Side-chain preferences of a nanobody against an alphaproteobacterial cytosolic protein

The target was a cytosolic protein from Alphaproteobacteria, or possibly one domain of it, and the site was a largely helical surface. Every structure and binding outcome described here came from computational prediction, and none was measured experimentally.

Target sequence: MPRVAEIEPARALRQSPGKALPFLQPLHADSAPYVQDTVGNWLNDASKDQPDWVRSLCAQWSAENPGRATARICQRALRSIKPKP

Starting nanobody (VHH): EVQLAESGGGLVEPGGSLRLSCAASGRIENILLMGWGRQAPGKQRELVATITRGGKTNYVDSVKGRFTISRDNAKNTVYLQMNSLKPEDTAVYYCNAAYFDKRGGLELSWGQGTQVTVSS

Predicted starting complex, target first:
Amino acid sequence: MPRVAEIEPARALRQSPGKALPFLQPLHADSAPYVQDTVGNWLNDASKDQPDWVRSLCAQWSAENPGRATARICQRALRSIKPKP
Amino acid sequence: EVQLAESGGGLVEPGGSLRLSCAASGRIENILLMGWGRQAPGKQRELVATITRGGKTNYVDSVKGRFTISRDNAKNTVYLQMNSLKPEDTAVYYCNAAYFDKRGGLELSWGQGTQVTVSS
């Protein structure tokens, strides 16, 4: 029988979001809207605990890969830390 | 939930090759990325190769040109072909899957690991 996979809990990733970066990085320019929304939503949740980290990551990704996919991810990620409605 | 079953580790001389396999089962439709990580004694686990659902691959610099990740979509199995192995590649190699649940949480599933030892 295959062994049950070891799962890293979501709260551990929020406390150390850099651990998630190697898994998010390959997806940050993915053309599929589902992937963009999923990555963006995760980053938005992380921004509630680590807003400066998310802000810096989005700035870095936008500079490295200007494009619609990355812009959509970052717009979604940053929606809760915008100063105006 | 996702189950990961790895195999293919072993003892090999420097310059040798090994091929690791990882079969995924369970709720595999939510997996966006699969890959291989490794943990050498006294070090943190590091990701060494990834492959997206669409087949795009990524590698860390230390294994580029020597390791190749691939997938068999029909079997939901990911392979790591490791060529030109060096003693510094000695580690426990873990298969991983990254998937997102309905609430947007990112979950990382890791297998139990398979030992790769490169020694003369």
């Amino acid at each position: 029988m295959p062994r049950v996979a070891e799962i890293e809990p979501a709260r551990a990733l929020r406390q150390s979001p850099g651990k998630a970066l190697p898994f998010l990085q390959p997806l940050h320019a993915d053309s599929a809207p589902y992937v963009q929304d999923t990555v963006g939503n995760w980053l938005n949740d992380a921004s509630k605990d680590q807003p400066d980290w998310v802000r810096s990551l989005c700035a870095q990704w936008s500079a490295e890969n200007p494009g619609r996919a990355t812009a959509r991810i970052c717009q979604r990620a940053l929606r809760s830390i915008k100063p105006k409605p | 939930e996702v189950q990961l079953a790895e195999s293919g580790g072993g003892l090999v001389e420097p310059g040798g090759s090994l091929r690791l396999s990882c079969a995924a089962s369970g709720r595999i439709e939510n997996i966006l990325l699969m890959g291989w990580g490794r943990q050498a004694p006294g070090k943190q686990r590091e990701l060494v190769a990834t492959i997206t659902r669409g087949g795009k691959t990524n590698y860390v610099d230390s294994v580029k040109g020597r390791f190749t990740i691939s997938r068999d979509n029909a079997k939901n199995t990911v392979y790591l072909q490791m060529n030109s192995l060096k003693p510094e590649d000695t580690a426990v190699y873990y298969c991983n899957a990254a998937y997102f649940d309905k609430r947007g949480g990112l979950e990382l599933s890791w297998g139990q690991g398979t030992q790769v030892t490169v020694s003369s």

Residues were numbered sequentially along each chain, not by an antibody scheme. Initially, the binder's CDR1 lay against target F23, P26, L27, Y34 and V35, its CDR3 reached target E8, L13, F23, T38 and W42, and its framework met the target's N-terminal stretch, P22 and F23. Each candidate was made from, and compared with, the best design so far, called the reference. Edited positions always belong to the binder.

1. The first edit was G to Q at position 105, a CDR3 glycine that grazed target W42. Predicted binding was essentially unchanged. The glutamine reached target A10 and hydrogen-bonded to R14, but a polar bond competing with water may add little.

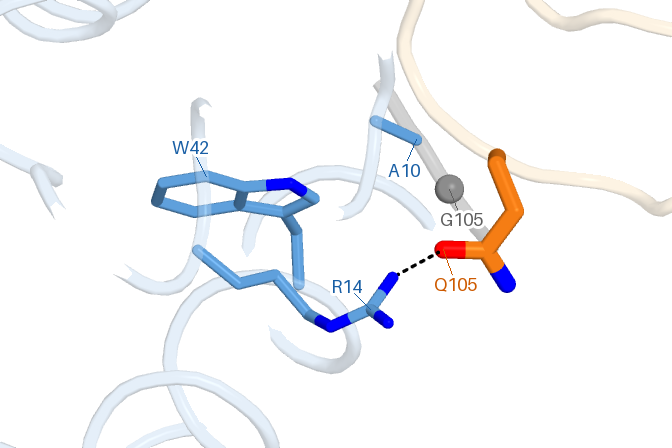
G to Q at position 105 near target A10, R14 and W42, with the old side chain gray, the new one orange and target residues blue. Here and below, any dashes link polar atoms that lie close in one sampled model; the text follows the consensus of the predictions, so the two can differ.

2. In CDR1, L to F at position 33 replaced a leucine resting on target F23 and P26. The candidate was predicted to bind more weakly. It could not be placed reliably, and a rigid ring may have fitted this spot less well than leucine.

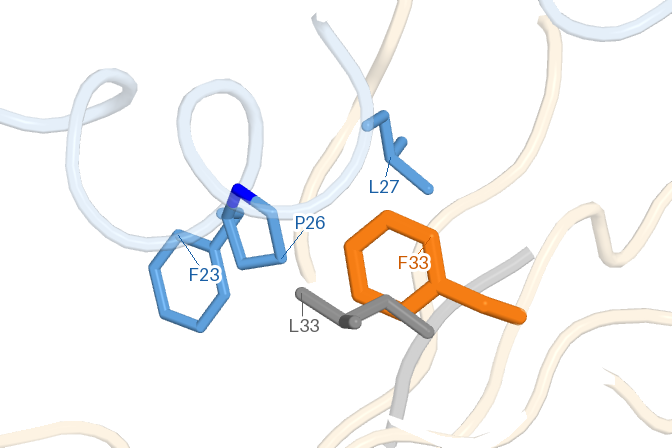
L to F at position 33, with target F23, P26 and L27.

3. Two CDR3 edits came together: R to E at position 103, which only brushed target D45, and L to F at position 106, which contacted target L13 and W42. The pair was predicted to be neutral. The glutamate remained peripheral, while the phenylalanine added target A20 and F23, and binder F100 gained target L24 and L27.

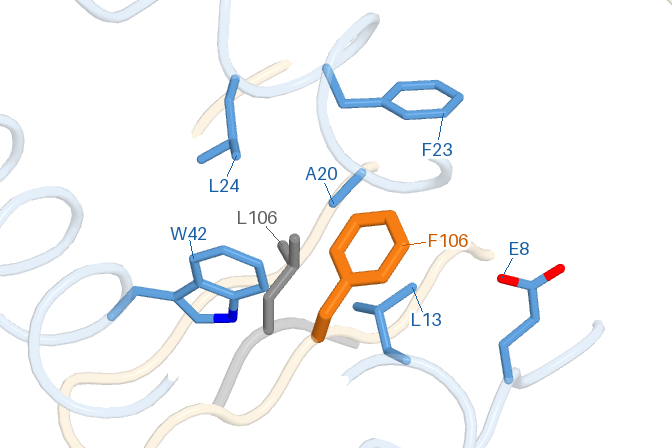
L to F at position 106, with target L13, A20, F23 and W42.

4. Next came L to W at position 106, replacing the same leucine beside target L13 and W42. Again, predicted binding held level. The tryptophan kept both contacts, added target A10, A20 and F23, and formed a backbone hydrogen bond with A10. Extra bulk seemed to be accommodated without reward.

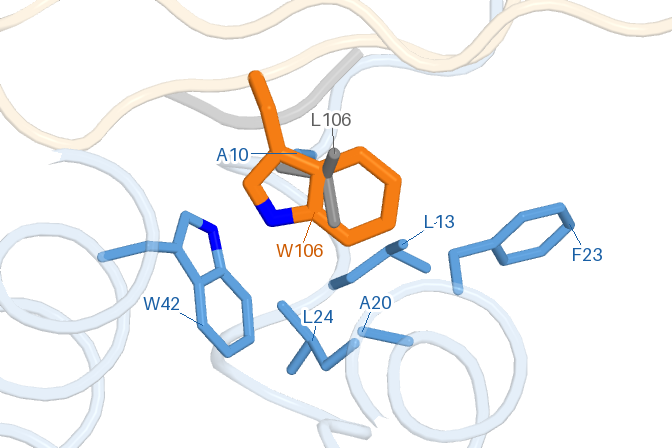
L to W at position 106, with target A10, L13, A20, F23 and W42.

5. L to G at position 108 removed a CDR3 side chain lying against target E8, L13 and F23, at a residue whose backbone bonded to that of E8. The edit was predicted to be harmful. No dependable pose emerged, plausibly because glycine both removed hydrophobic surface and loosened the backbone.

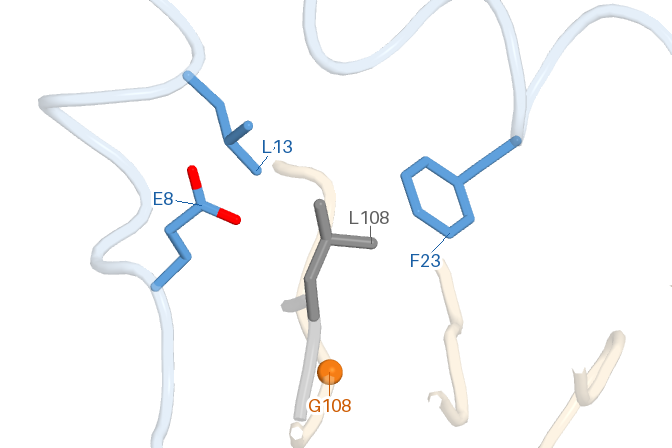
L to G at position 108, overlaid on the earlier pose with target E8, L13 and F23.

6. G to A at position 104 altered a CDR3 glycine in marginal contact with target W42. This was predicted to be harmless, though no improvement. The alanine merely skimmed target A10, and binder L106 lost touch with target L13.

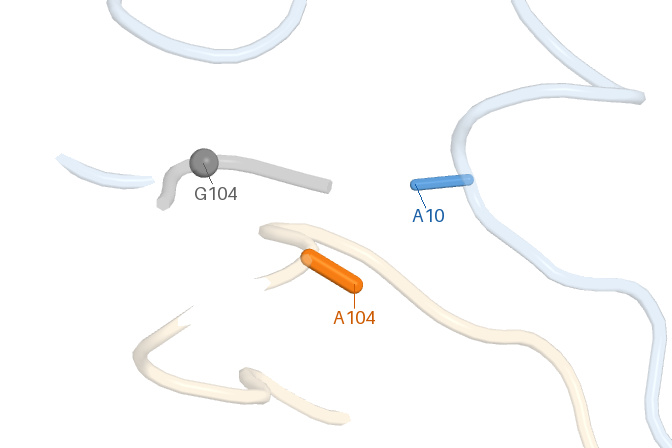
G to A at position 104 beside target A10, with the old binder overlaid on the new pose.

7. The same glycine at the edge of target W42 was then replaced by a long, charged residue, G to R at position 104. Binding was predicted to be much the same. The arginine also scarcely met target A10, and binder Q112 gained target V4. Side chains here probably faced mostly solvent.

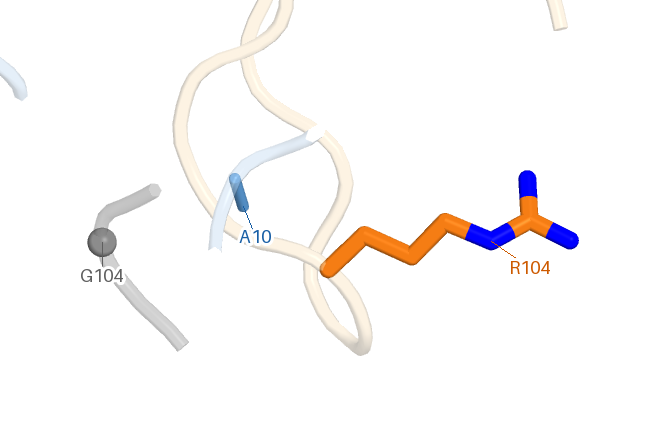
G to R at position 104 beside target A10, with the old binder overlaid on the new pose.

8. F to L at position 100 exchanged the CDR3 ring lying on target T38 and W42 for a branched aliphatic group. The result was a poorer predicted binder. Its placement was uncertain, although leucine may have matched this surface less well in shape.

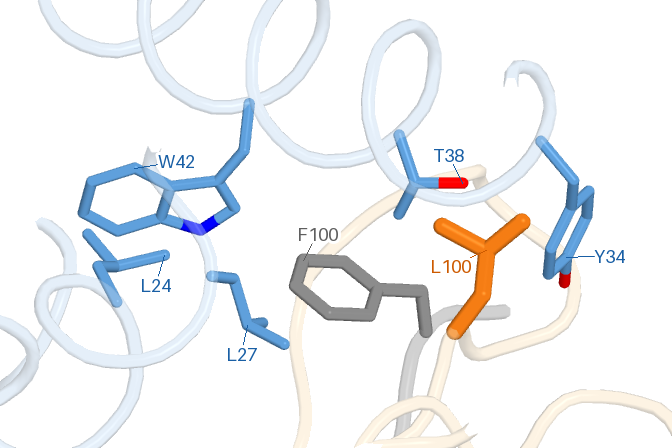
F to L at position 100, with target Y34, T38 and W42.

9. N to T at position 96 was combined with A to S at position 98. The asparagine had grazed target F23, and the alanine had sat against it. Together the edits were predicted to be neutral. Threonine now contacted F23 while serine barely did, so their effects may have offset each other. Binder L106 lost target L13.

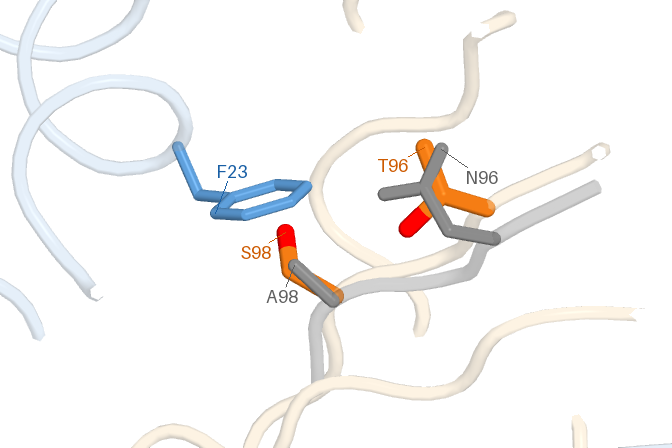
N to T at position 96 and A to S at position 98, with target F23.

10. A to L at position 98 enlarged the CDR3 alanine facing target F23. This candidate was predicted to bind more tightly and became the reference. The leucine had the same partner but probably covered its nonpolar ring more fully, even though binder L106 lost target L13.

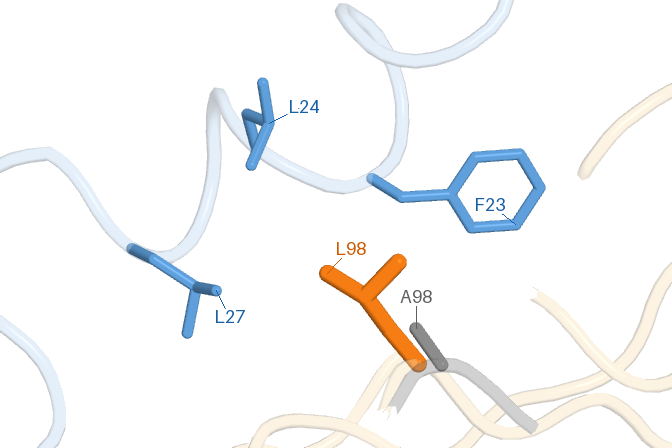
A to L at position 98, with target F23, L24 and L27.

11. F to W at position 100, now contacting target T38, was paired with E to K at position 107, which lay against target I7. The combination was predicted to be beneficial, and both edits were carried forward. Tryptophan stayed on T38, while lysine moved to target P9 and A10. Neither edit could be credited separately.

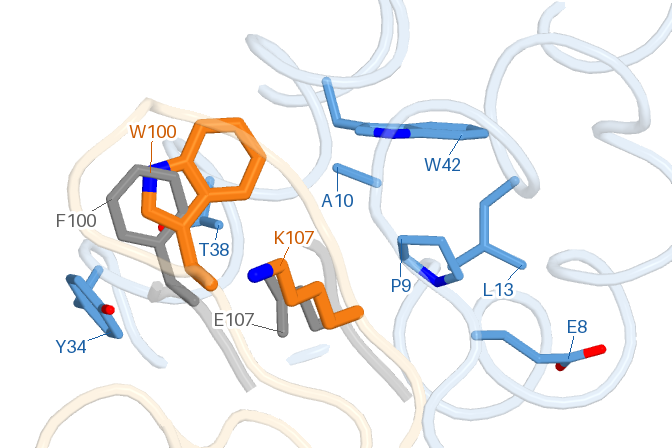
F to W at position 100 and E to K at position 107, with target P9, A10, T38 and W42.

12. W to N at position 100 put a small amide in place of the indole resting on target T38. A better predicted binder resulted, and it became the reference. The asparagine contacted and hydrogen-bonded to both target Y34 and T38, whose hydroxyl groups likely suited a polar partner. Binder N30 also bonded to target Y34, binder L32 gained target V35 and binder L106 gained target T38, while binder R53 left Y34.

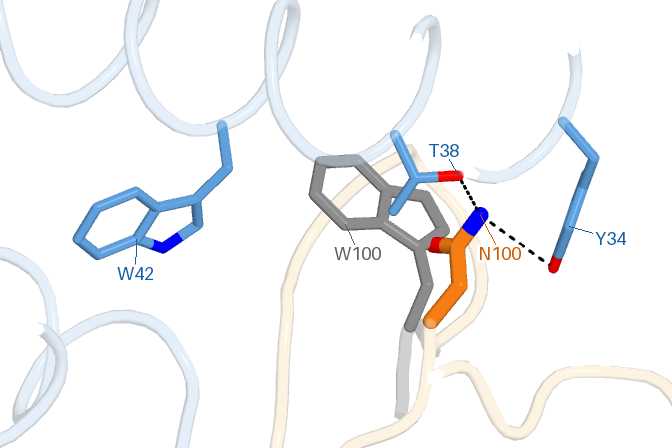
W to N at position 100, with target Y34, T38 and W42.

13. N to L at position 100 replaced that amide, bonded to target Y34 and T38, with a hydrocarbon of similar size. The candidate was predicted to bind far more weakly. Leucine touched both residues but could bond to neither, and binder L32, L106 and K107 lost target V35, T38 and P9, respectively. Asparagine's advantage thus seemed to lie in hydrogen bonding more than in size.

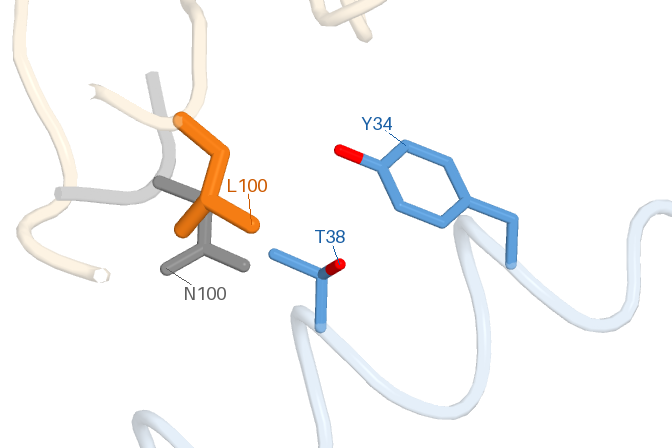
N to L at position 100, with target Y34 and T38.

14. L to I at position 106 accompanied L to I at position 108. The first leucine touched target T38 and W42, the second E8 and F23, and their backbones bonded to target A10 and E8, respectively. The pair was predicted to be deleterious. Both isoleucines reached target L13, but position 106 lost T38 and its backbone bond, and binder K107 lost target P9. Branching near the backbone may have disturbed the loop, though either edit could have been responsible.

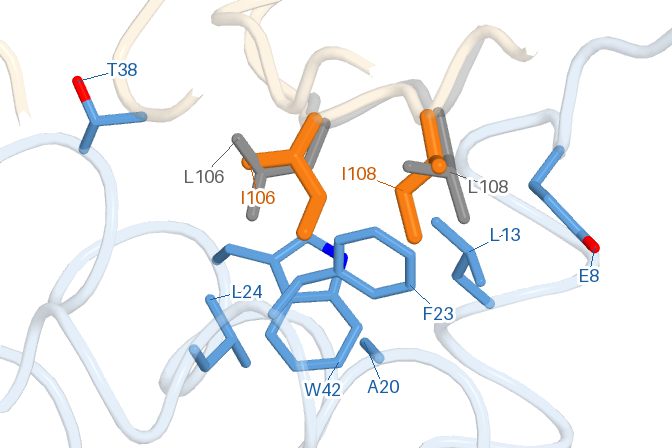
L to I at positions 106 and 108, with target E8, L13, F23, T38 and W42.

15. L to P at position 106 replaced the leucine that touched target T38 and W42 and shared a backbone bond with A10. The edit was predicted to be helpful and was retained. The pose shifted, with proline against target P9, A10 and W42, and binder L32 and L98 also reaching W42. Binder R45 traded its salt bridge to target E6 for contact with A5, and binder K107 left target I7 and P9. Proline may have stiffened CDR3 in a shape that enclosed W42 better, outweighing the lost bonds.

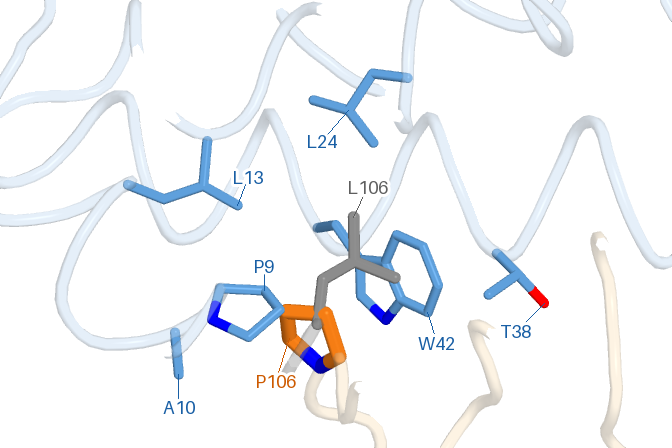
L to P at position 106, with target P9, A10, T38 and W42.

16. L to K at position 32 introduced a charge where a CDR1 leucine sat among target L27, V35, T38 and W42. This gave a much poorer predicted binder. No reliable pose was found, consistent with the cost of burying a charge in a mostly nonpolar hollow.

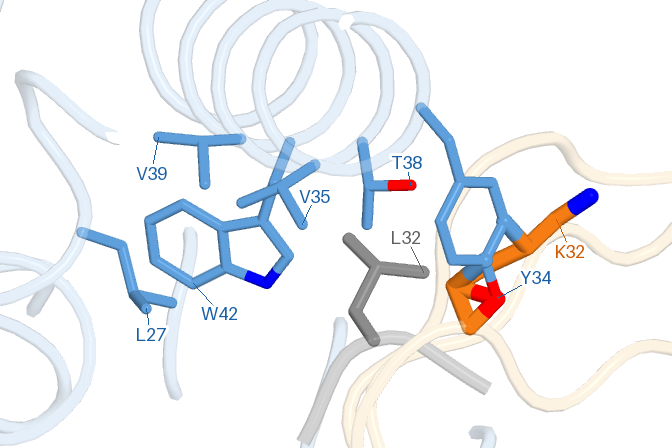
L to K at position 32, with target L27, V35, T38 and W42.

17. L to D at position 33 changed the neighbouring leucine, which now covered target F23, P26 and L27. The edit was predicted to be strongly deleterious. The complex could not be modelled with confidence, and these residues would have offered a carboxylate no obvious partner. With phenylalanine also disfavoured, both shape and hydrophobicity appeared to matter.

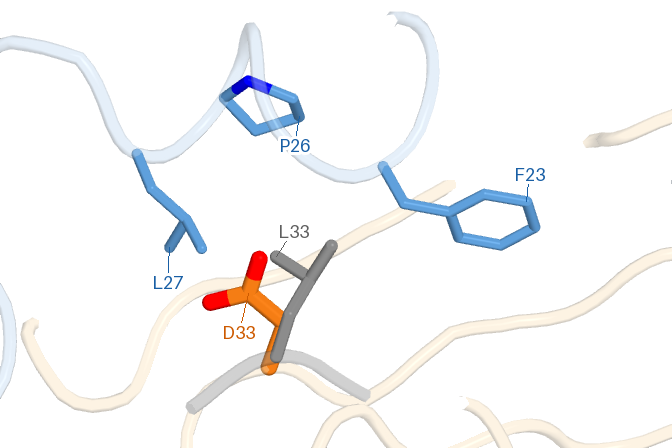
L to D at position 33, overlaid on the earlier pose with target F23, P26 and L27.

18. N to F at position 30 removed a CDR1 hydrogen bond to target Y34. Predicted binding hardly moved. The phenylalanine made only glancing contact with Y34, suggesting that this bond was dispensable.

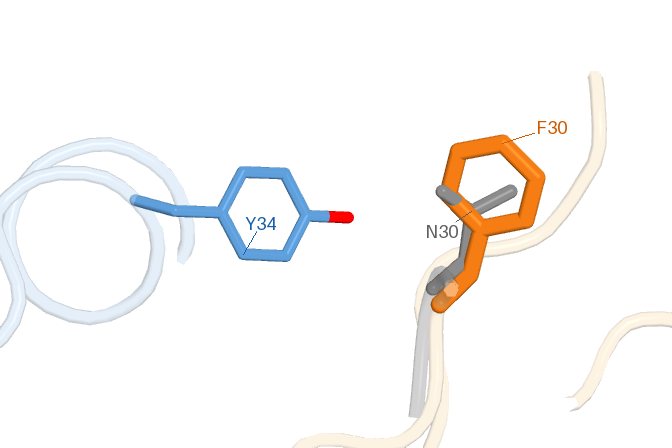
N to F at position 30, with target Y34.

19. Y to W at position 99, a CDR3 residue just brushing target W42, was combined with L to I at position 108, which lay on target P9 and F23. The candidate was predicted to bind more weakly. Both new residues kept the old contacts, but the pose moved, separating binder N30 from target Y34, binder R45 from target A5, and the backbone of binder G104 from its hydrogen bond to target W42. Isoleucine at position 108 had now appeared in two weaker candidates, but its effect was never isolated.

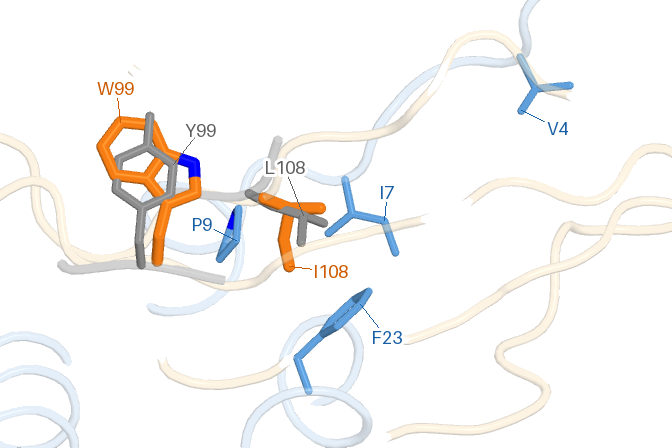
Y to W at position 99 and L to I at position 108, with target V4, I7, P9 and F23.

The best design was candidate 15, which differed from the start by L98, N100, P106 and K107. It had a confidently modelled interface and was predicted to bind far more tightly than the starting nanobody.

Final sequence: EVQLAESGGGLVEPGGSLRLSCAASGRIENILLMGWGRQAPGKQRELVATITRGGKTNYVDSVKGRFTISRDNAKNTVYLQMNSLKPEDTAVYYCNALYNDKRGGPKLSWGQGTQVTVSS

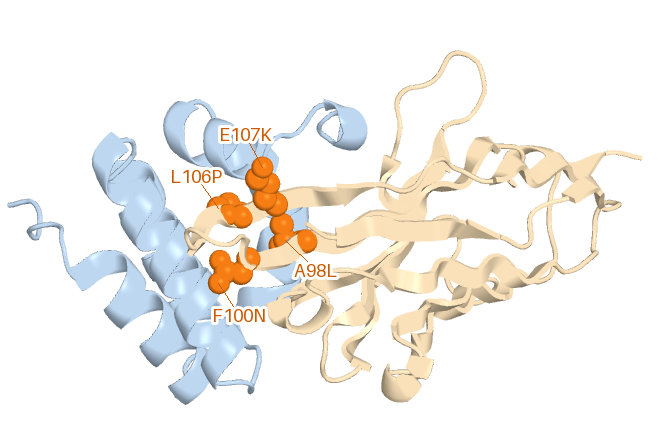
The final complex, with the target pale blue, the binder pale orange and side chains that differ from the start as orange spheres.

Overall, the predictions favoured aliphatic side chains around the target's F23 and W42: leucine at binder positions 32, 33, 98 and 108, with proline at 106 against target P9, A10 and W42. Binder position 100 did best as asparagine, which in the final model hydrogen-bonded to target Y34 and W42 and lay against T38. Framework residues Q44, R45, L47 and W110 completed the interface at target R3, V4, A5 and F23, but were never varied. Binder positions 30 and 103 to 105 tolerated the edits tried, and the value of K107 alone remained unknown. The predictions argued against lysine at 32, aspartate or phenylalanine at 33, leucine at 100, glycine at 108 and, less certainly, isoleucine at 108. Larger rings at 106 added contacts without a predicted gain.